Scientist: The target is a HicB-like antitoxin domain protein from Bacteroidales: MGTISIIIERADDGTYGAYAENVPGIYGMGRTAAEVKQSIRDAIDTVKESLDTPPPAVLLGDYELAFHYATAEIYS

The starting binder is a nanobody: QLQLVESGGGLVQAGGSMRLSCAASGTIDPISWGWHRQAPGKQRELVAKIFGTNIIYDDSVKGRFTISRDNTKNTVYLQMNSLKVEDTAVYYCAAGEARSFANPYWGQGTQVTVSS

The predicted pose of the binder on its target:
């Protein structure tokens, strides 16, 4: 079982963005916190449903999403 | 470093179309791009934003403007159709480094003037 850490950031223009810290290619965006969280769930579903690329191993088993808010700082 | 250069602005009649381009040069490929605009005496406002494959439009331009991206050229576009006098503004491209939603890099802006 793994944890997918999602970093949520609110931009000065009022939009929210999010990315998975430990799973490349997972991005979300929305006008509210609830919308960006749903956008992330949708992005994960898209990756799991892809026929062209196998999903990352963490997505094949049981996992939990952990959402964290950031203050515009970025982890590489 | 990331440098942004806008092009394509100018004068256009109401009802017309115009395409803005914003080319990025630097050592990174932006995941986050935005177009903003500022009319005289007003605050800068969001027009359209891309983050990954996600796109948001301001309600005032939805259905008329289209943001798109060409990753092979590190370029983002804003196609503006059915232009209105209210769209007159300086349009700015903004972008951020990978794994960042913040868009700290901005172009110099390009003037779009819509005449009636």
């Amino acid at each position: 079982m793994g944890t997918i850490s999602i970093i949520i950031e609110r931009a000065d223009d009022g939009t929210y963005g999010a990315y998975a810290e430990n799973v490349p290619g997972i991005y979300g965006m929305g006008r509210t916190a609830a919308e960006v969280k749903q956008s992330i769930r949708d992005a994960i579903d898209t990756v799991k449903e892809s026929l062209d690329t196998p999903p990352p191993a963490v997505l094949l088993g049981d996992y939990e999403l952990a959402f964290h808010y950031a203050t515009a700082e970025i982890y590489s | 470093q990331l440098q942004l250069v806008e092009s394509g602005g100018g004068l256009v009649q109401a009802g017309g179309s115009m395409r803005l381009s914003c080319a990025a040069s630097g050592t990174i490929d932006p995941i986050s791009w935005g177009w903003h605009r500022q009319a005289p005496g007003k605050q800068r406002e969001l027009v359209a934003k891309i983050f990954g494959t996600n796109i948001i439009y301001d309600d005032s331009v939805k259905g008329r403007f289209t943001i798109s991206r060409d990753n092979t050229k590190n370029t983002v576009y804003l196609q503006m159709n059915s232009l209105k006098v209210e769209d007159t503004a300086v349009y700015y491209c903004a972008a951020g480094e990978a794994r960042s939603f913040a868009n700290p890099y901005w172009g110099q802006g390009t003037q779009v003037t819509v005449s009636s």

Where do they meet?

Colleague: Mostly along the target's strands, at Glu9, Ala11, Thr15 to Ala20 and Tyr27 to Gly30, with loop residues such as Asp13 and Arg31, and Ser39 on a helix. The binder mainly uses CDR2, CDR3 and nearby framework. Numbering runs sequentially along each chain, without an antibody scheme. Every structure and every effect on binding here comes from computation, not experiment.

Scientist: The first trial puts glutamate in place of the binder's Ile55 and leucine in place of Ile56, both in CDR2. What happens?

Colleague: Ile55 grazes target Met29, while Ile56 rests against Met29, Gly30 and Arg31. The variant is a better predicted binder and becomes the parent sequence. Glu55 remains peripheral and Leu56 also reaches target Thr15, but these contacts don't clearly explain the gain.

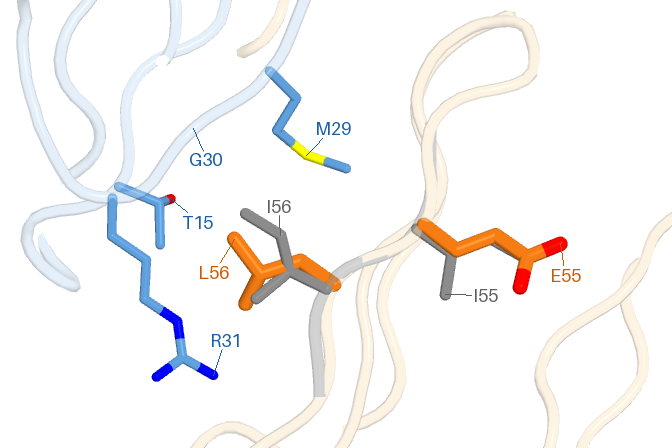
Leucine in place of Ile56 and glutamate in place of Ile55, old side chains gray and new orange, with target Thr15, Met29, Gly30 and Arg31 in blue. Each close-up shows one of several predicted models, with close polar atoms joined by dashes; only those that persist from model to model count as bonds in the text.

Scientist: What about alanine in place of Gly52 and, in CDR3, asparagine in place of Phe101?

Colleague: Gly52 brushes target Tyr27; Phe101 covers a patch including Glu9, Thr15, Gly17 and Met29. This pair is predicted to bind better, so both mutations carry forward. Ala52 packs against target Tyr27, Asn101 hydrogen-bonds to Thr15's side chain and backbone, and the binder's Ser100 gains a bond to target Glu9. Added packing or polar pairing could be responsible.

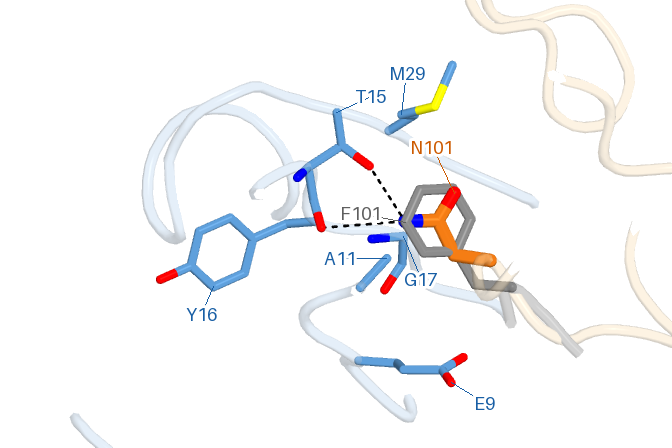
Asparagine in place of Phe101, with target Glu9, Thr15 and Gly17.

Scientist: And arginine in place of both Lys49 and Asn54 in CDR2?

Colleague: Lys49 forms a salt bridge with target Asp13 and a hydrogen bond with Thr15. Asn54 bonds to target Ser39 and the Tyr27 backbone. The variant scores far below the parent sequence and has no reliable placement. Arginine keeps lysine's charge, but its bulkier end may fit poorly at either position.

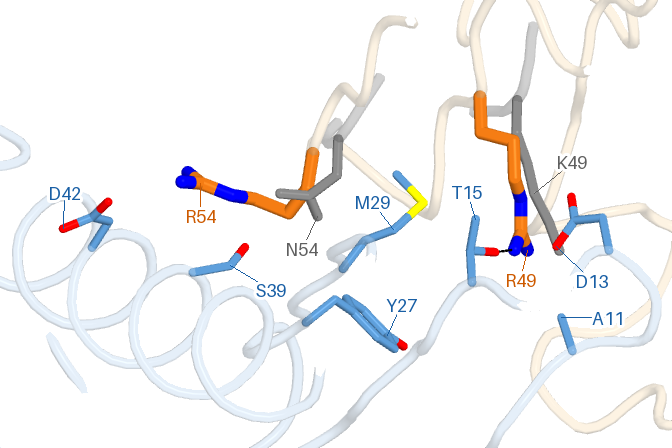
Arginine in place of Lys49 and Asn54, with target Asp13, Thr15, Tyr27 and Ser39.

Scientist: Tyrosine in place of Glu55, with alanine in place of Arg99?

Colleague: Glu55 hardly meets target Met29, whereas Arg99, in CDR3, lies against target Tyr19 and Tyr27. This is a much poorer predicted binder. Tyr55 stays peripheral, Ala99 reaches only Tyr19, and the binder's Ser100 and Asn101 each lose a hydrogen bond. Shortening residue 99 may unsettle the loop, though that mutation isn't isolated.

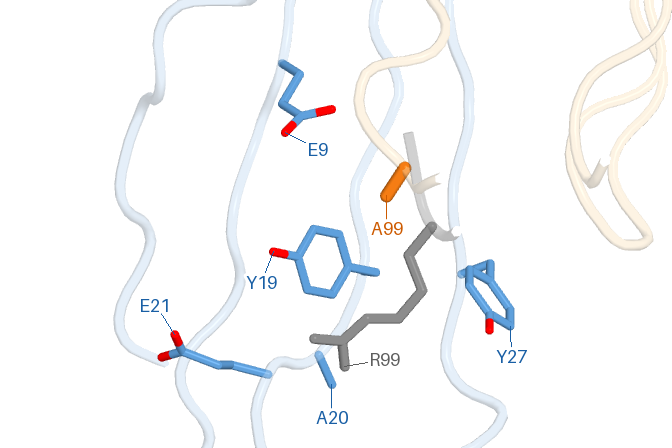
Alanine in place of Arg99, with target Glu9, Tyr19 and Tyr27.

Scientist: How does tyrosine in place of Ala52 fare, with histidine in place of Asn101?

Colleague: Ala52 touches target Tyr27, and Asn101 bonds to target Glu9 and Thr15. The result scores about level with the parent sequence, which stays. Tyr52 adds contact with target Gly25, and His101 covers more surface while still bonding to Thr15. Both positions seem to tolerate rings, with no net benefit.

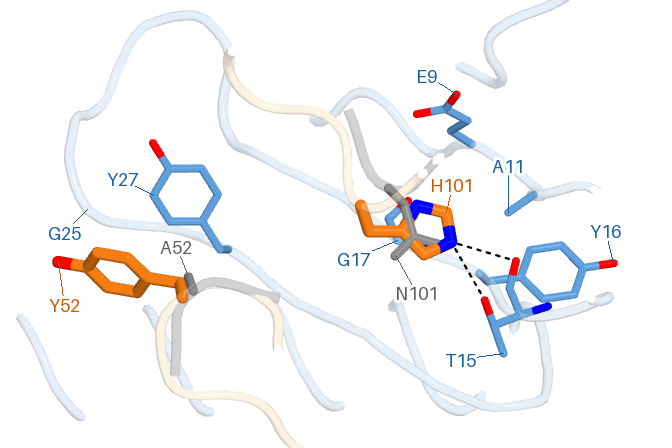
Histidine in place of Asn101 and tyrosine in place of Ala52, with target Thr15, Gly17, Gly25 and Tyr27.

Scientist: Aspartate in place of Phe51, and lysine in place of Arg99?

Colleague: Phe51, in CDR2, lies over target Gly17, Tyr27, Gly28 and Met29; Arg99 leans on Tyr19 and Tyr27. The variant is predicted to bind far worse, and its position is uncertain. Glycines leave a flat surface suited to a ring, so burying a charge there is probably costly, though lysine may contribute.

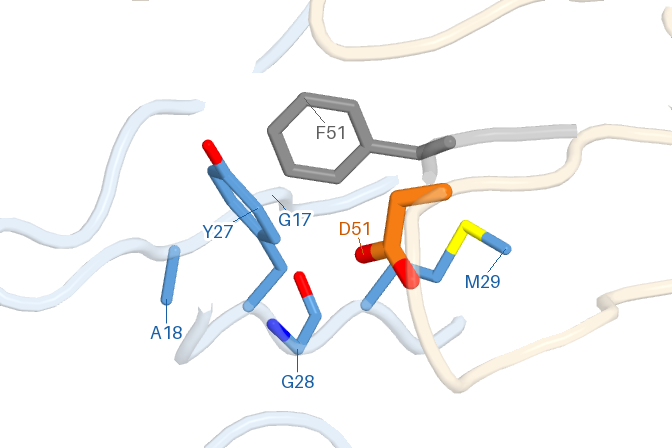
Aspartate in place of Phe51, with target Gly17, Tyr27, Gly28 and Met29.

Scientist: What of aspartate in place of Lys49, plus arginine in place of Phe51?

Colleague: Lys49 pairs with target Asp13, and Phe51 covers that glycine patch. Together the mutations score far below the parent sequence, with no dependable docking. Plausibly aspartate repels Asp13, while arginine brings charge onto a largely nonpolar surface.

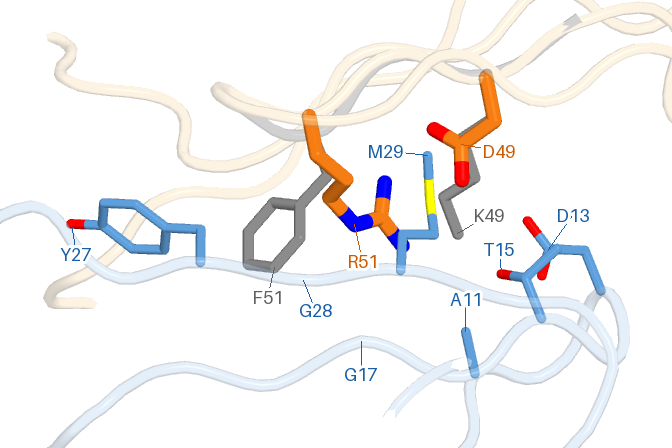
Arginine in place of Phe51 and aspartate in place of Lys49, overlaid on the earlier pose, with target Asp13, Tyr27 and Met29.

Scientist: Histidine in place of Lys49, with arginine in place of Asn101?

Colleague: Both old residues hydrogen-bond to target Thr15, and Lys49 also holds Asp13. The variant is a far poorer predicted binder, without a settled arrangement. Histidine, shorter and mostly neutral, probably cannot keep the salt bridge, and arginine may crowd the strand.

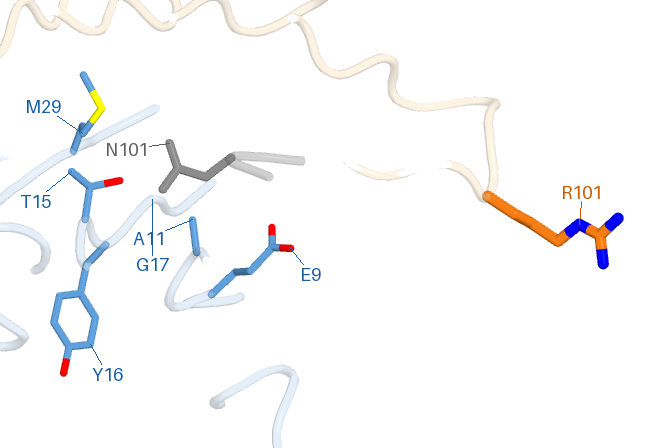
Arginine in place of Asn101, overlaid on the earlier pose, with target Glu9, Thr15 and Gly17.

Scientist: And leucine in place of Lys49, with tyrosine in place of Ala102?

Colleague: Lys49 contacts target Asp13, Thr15 and Met29; Ala102, in CDR3, skims Glu9 and Ala11. This trial scores far below the parent sequence. No trustworthy complex emerges, but leucine cannot supply lysine's polar bonds, a likely cost alongside any from tyrosine's bulk.

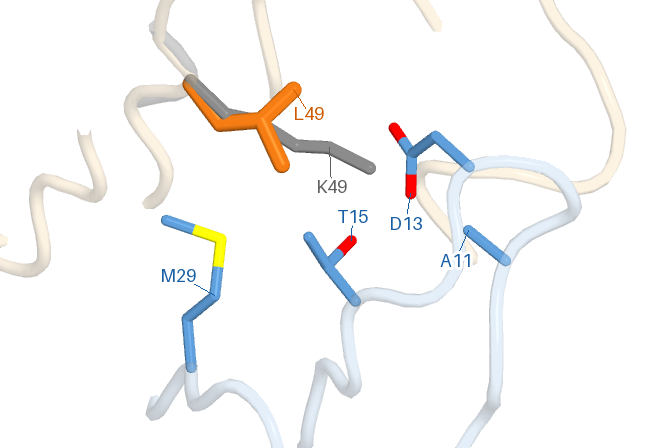
Leucine in place of Lys49, overlaid on the earlier pose, with target Asp13, Thr15 and Met29.

Scientist: Leucine in place of Ile31 in CDR1, and isoleucine in place of Leu56?

Colleague: Ile31 meets target Tyr27, and Leu56 spans target Thr15 and Met29 to Arg31. The variant is predicted to bind about equally well, so the parent sequence stands. Both new residues keep those contacts, suggesting either isomer fits and that leucine itself may not explain the first trial's gain.

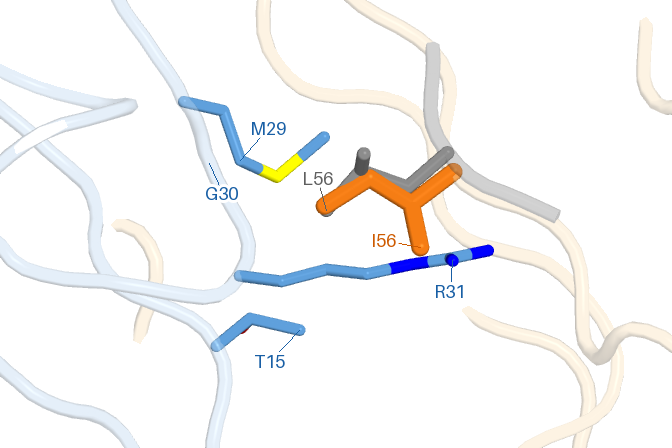
Isoleucine in place of Leu56, with target Thr15, Met29, Gly30 and Arg31.

Scientist: What follows from valine in place of Asn54 and isoleucine in place of Glu55?

Colleague: Asn54 bonds to target Tyr27 and Ser39, while Glu55 just reaches Met29. The pair is predicted to bind much worse. The binder sits differently, with Val54 merely touching Tyr27 and Ile55 making no lasting contact. Since the starting design accommodates Ile55, losing asparagine's hydrogen bonds is the likelier cause.

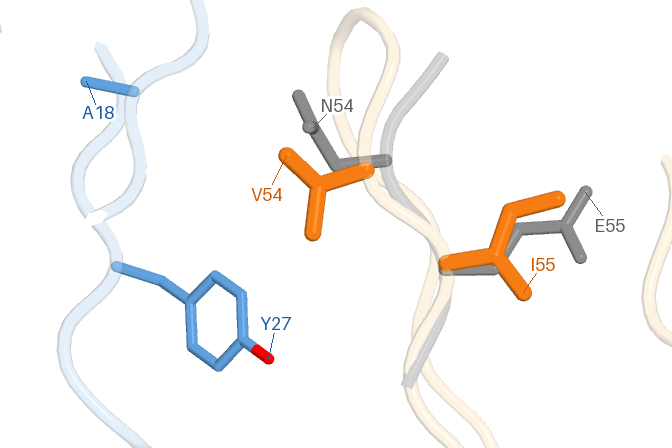
Valine in place of Asn54 and isoleucine in place of Glu55, the old binder overlaid on the new pose, with target Ala18 and Tyr27.

Scientist: Asparagine in place of Leu56, and glycine in place of Arg99?

Colleague: Leu56 covers target Met29 and its neighbours; Arg99 lies along Tyr19 and Tyr27. That makes a much poorer predicted binder, which cannot be placed with confidence. Both mutations probably sacrifice packing, and glycine may also loosen CDR3.

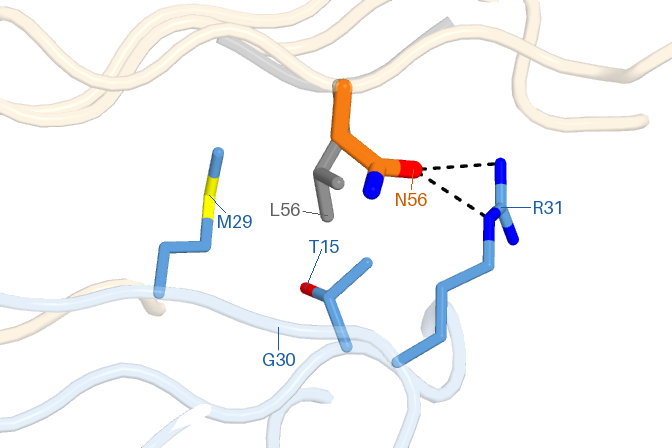
Asparagine in place of Leu56, with target Thr15, Met29, Gly30 and Arg31.

Scientist: How about valine in place of Lys49 and tyrosine in place of Ser100?

Colleague: Each old residue engages a target carboxylate, Lys49 at Asp13 and Ser100 at Glu9. The variant scores far below the parent sequence, its docking unresolved. Valine cannot form the salt bridge, and tyrosine may be too long to reproduce serine's bond.

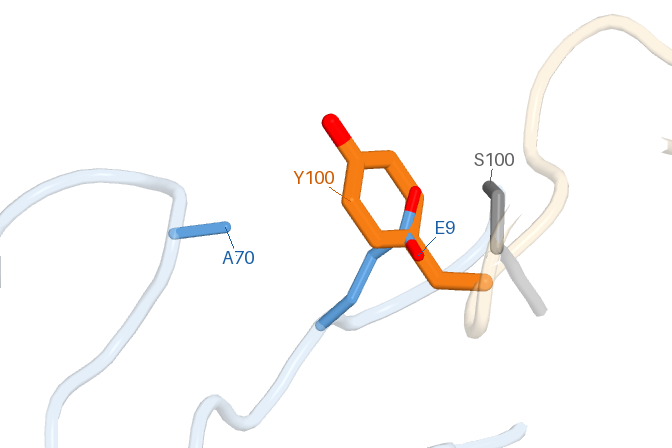
Tyrosine in place of Ser100, overlaid on the earlier pose, with target Glu9 and Ala70.

Scientist: Tryptophan in place of Phe51, with asparagine in place of Arg99?

Colleague: Phe51 covers target Gly17 and Tyr27 to Met29, and Arg99 meets Tyr19 and Tyr27. This combination is predicted to bind far worse. Trp51 retains only Met29, and Asn99 scarcely reaches target Glu9 or the tyrosines. One replacement may be too large and the other too short.

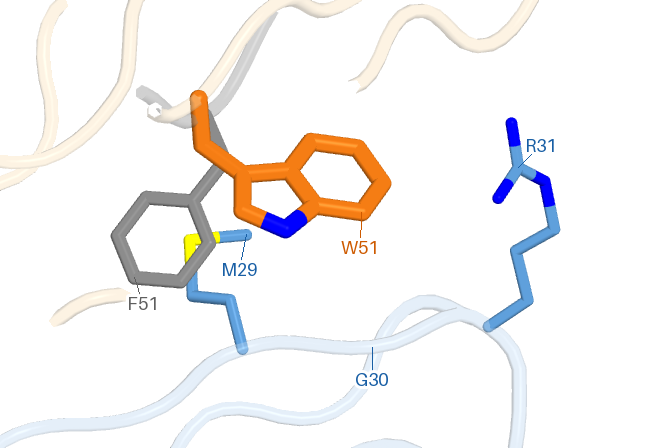
Tryptophan in place of Phe51, the old binder overlaid on the new pose, with target Met29, Gly30 and Arg31.

Scientist: And tyrosine in place of both Ile31 and Arg99?

Colleague: Both touch target Tyr27, and Arg99 also touches Tyr19. The outcome is a far poorer predicted binder. The new rings keep the same partners, so the contacts don't explain the drop.

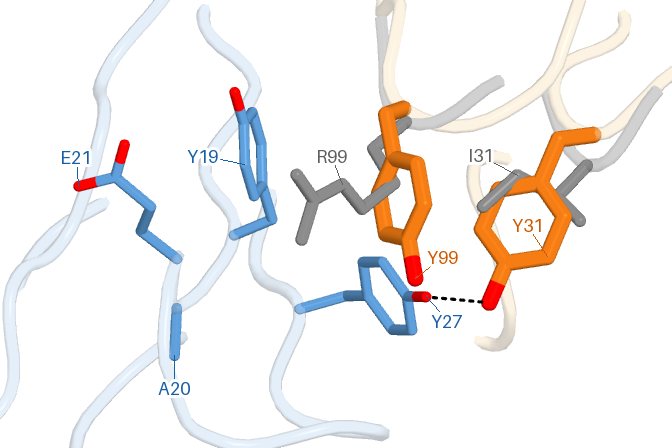
Tyrosine in place of Arg99 and Ile31, with target Tyr19, Glu21 and Tyr27.

Scientist: Isoleucine in place of Pro30, with tyrosine in place of Phe51?

Colleague: Pro30, in CDR1, has no persistent target contact; Phe51 sits on target Gly17, Tyr27, Gly28 and Met29. The variant scores above the parent sequence and replaces it. Ile30 stays off the target and Tyr51 covers the same patch, so the contacts leave the gain unexplained. Either the added hydroxyl or a change in CDR1's backbone might help.

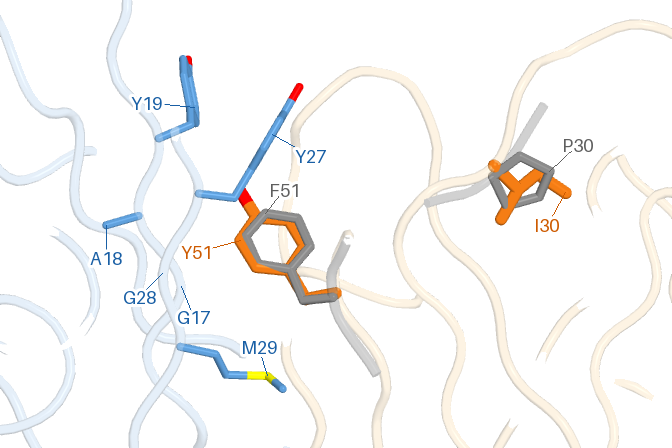
Tyrosine in place of Phe51 and isoleucine in place of Pro30, with target Gly17, Tyr27, Gly28 and Met29.

Scientist: Which design comes out best overall?

Colleague: That one, carrying Ile30, Tyr51, Ala52, Glu55, Leu56 and Asn101. It is predicted to bind far better than the start, with a confidently modelled interface. Its sequence is: QLQLVESGGGLVQAGGSMRLSCAASGTIDIISWGWHRQAPGKQRELVAKIYATNELYDDSVKGRFTISRDNTKNTVYLQMNSLKVEDTAVYYCAAGEARSNANPYWGQGTQVTVSS

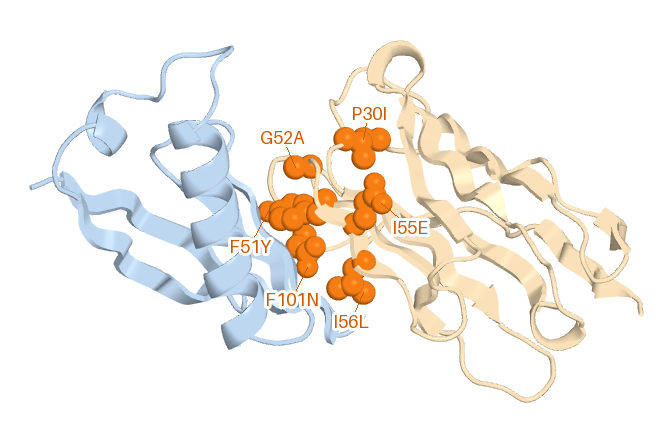
The final complex, target pale blue and binder pale orange, with side chains that differ from the start as orange spheres.

Scientist: So what does this target want from a binder?

Colleague: Mutations come in pairs here, so individual preferences are inferences. The predictions favor a tyrosine or phenylalanine at binder position 51, over the target's Gly17 and Tyr27 to Met29, with leucine or isoleucine at binder positions 31 and 56.

Around that packing, they favor specific polar partners: Lys49 for target Asp13 and Thr15, Asn54 for target Ser39 and the Tyr27 backbone, Ser100 for target Glu9, and asparagine or histidine at 101 for target Thr15. Arg99 lies along target Tyr19 and Tyr27 and, in the final model, bonds to the backbone of Ala20 and Glu21. The framework's Asp59 pairs with target Arg31, though no trial probes it.

The predictions argue against replacing Lys49, Asn54 or Arg99, even where charge is conserved, and against putting a charge or tryptophan at 51. Every variant with such a mutation is a far poorer predicted binder.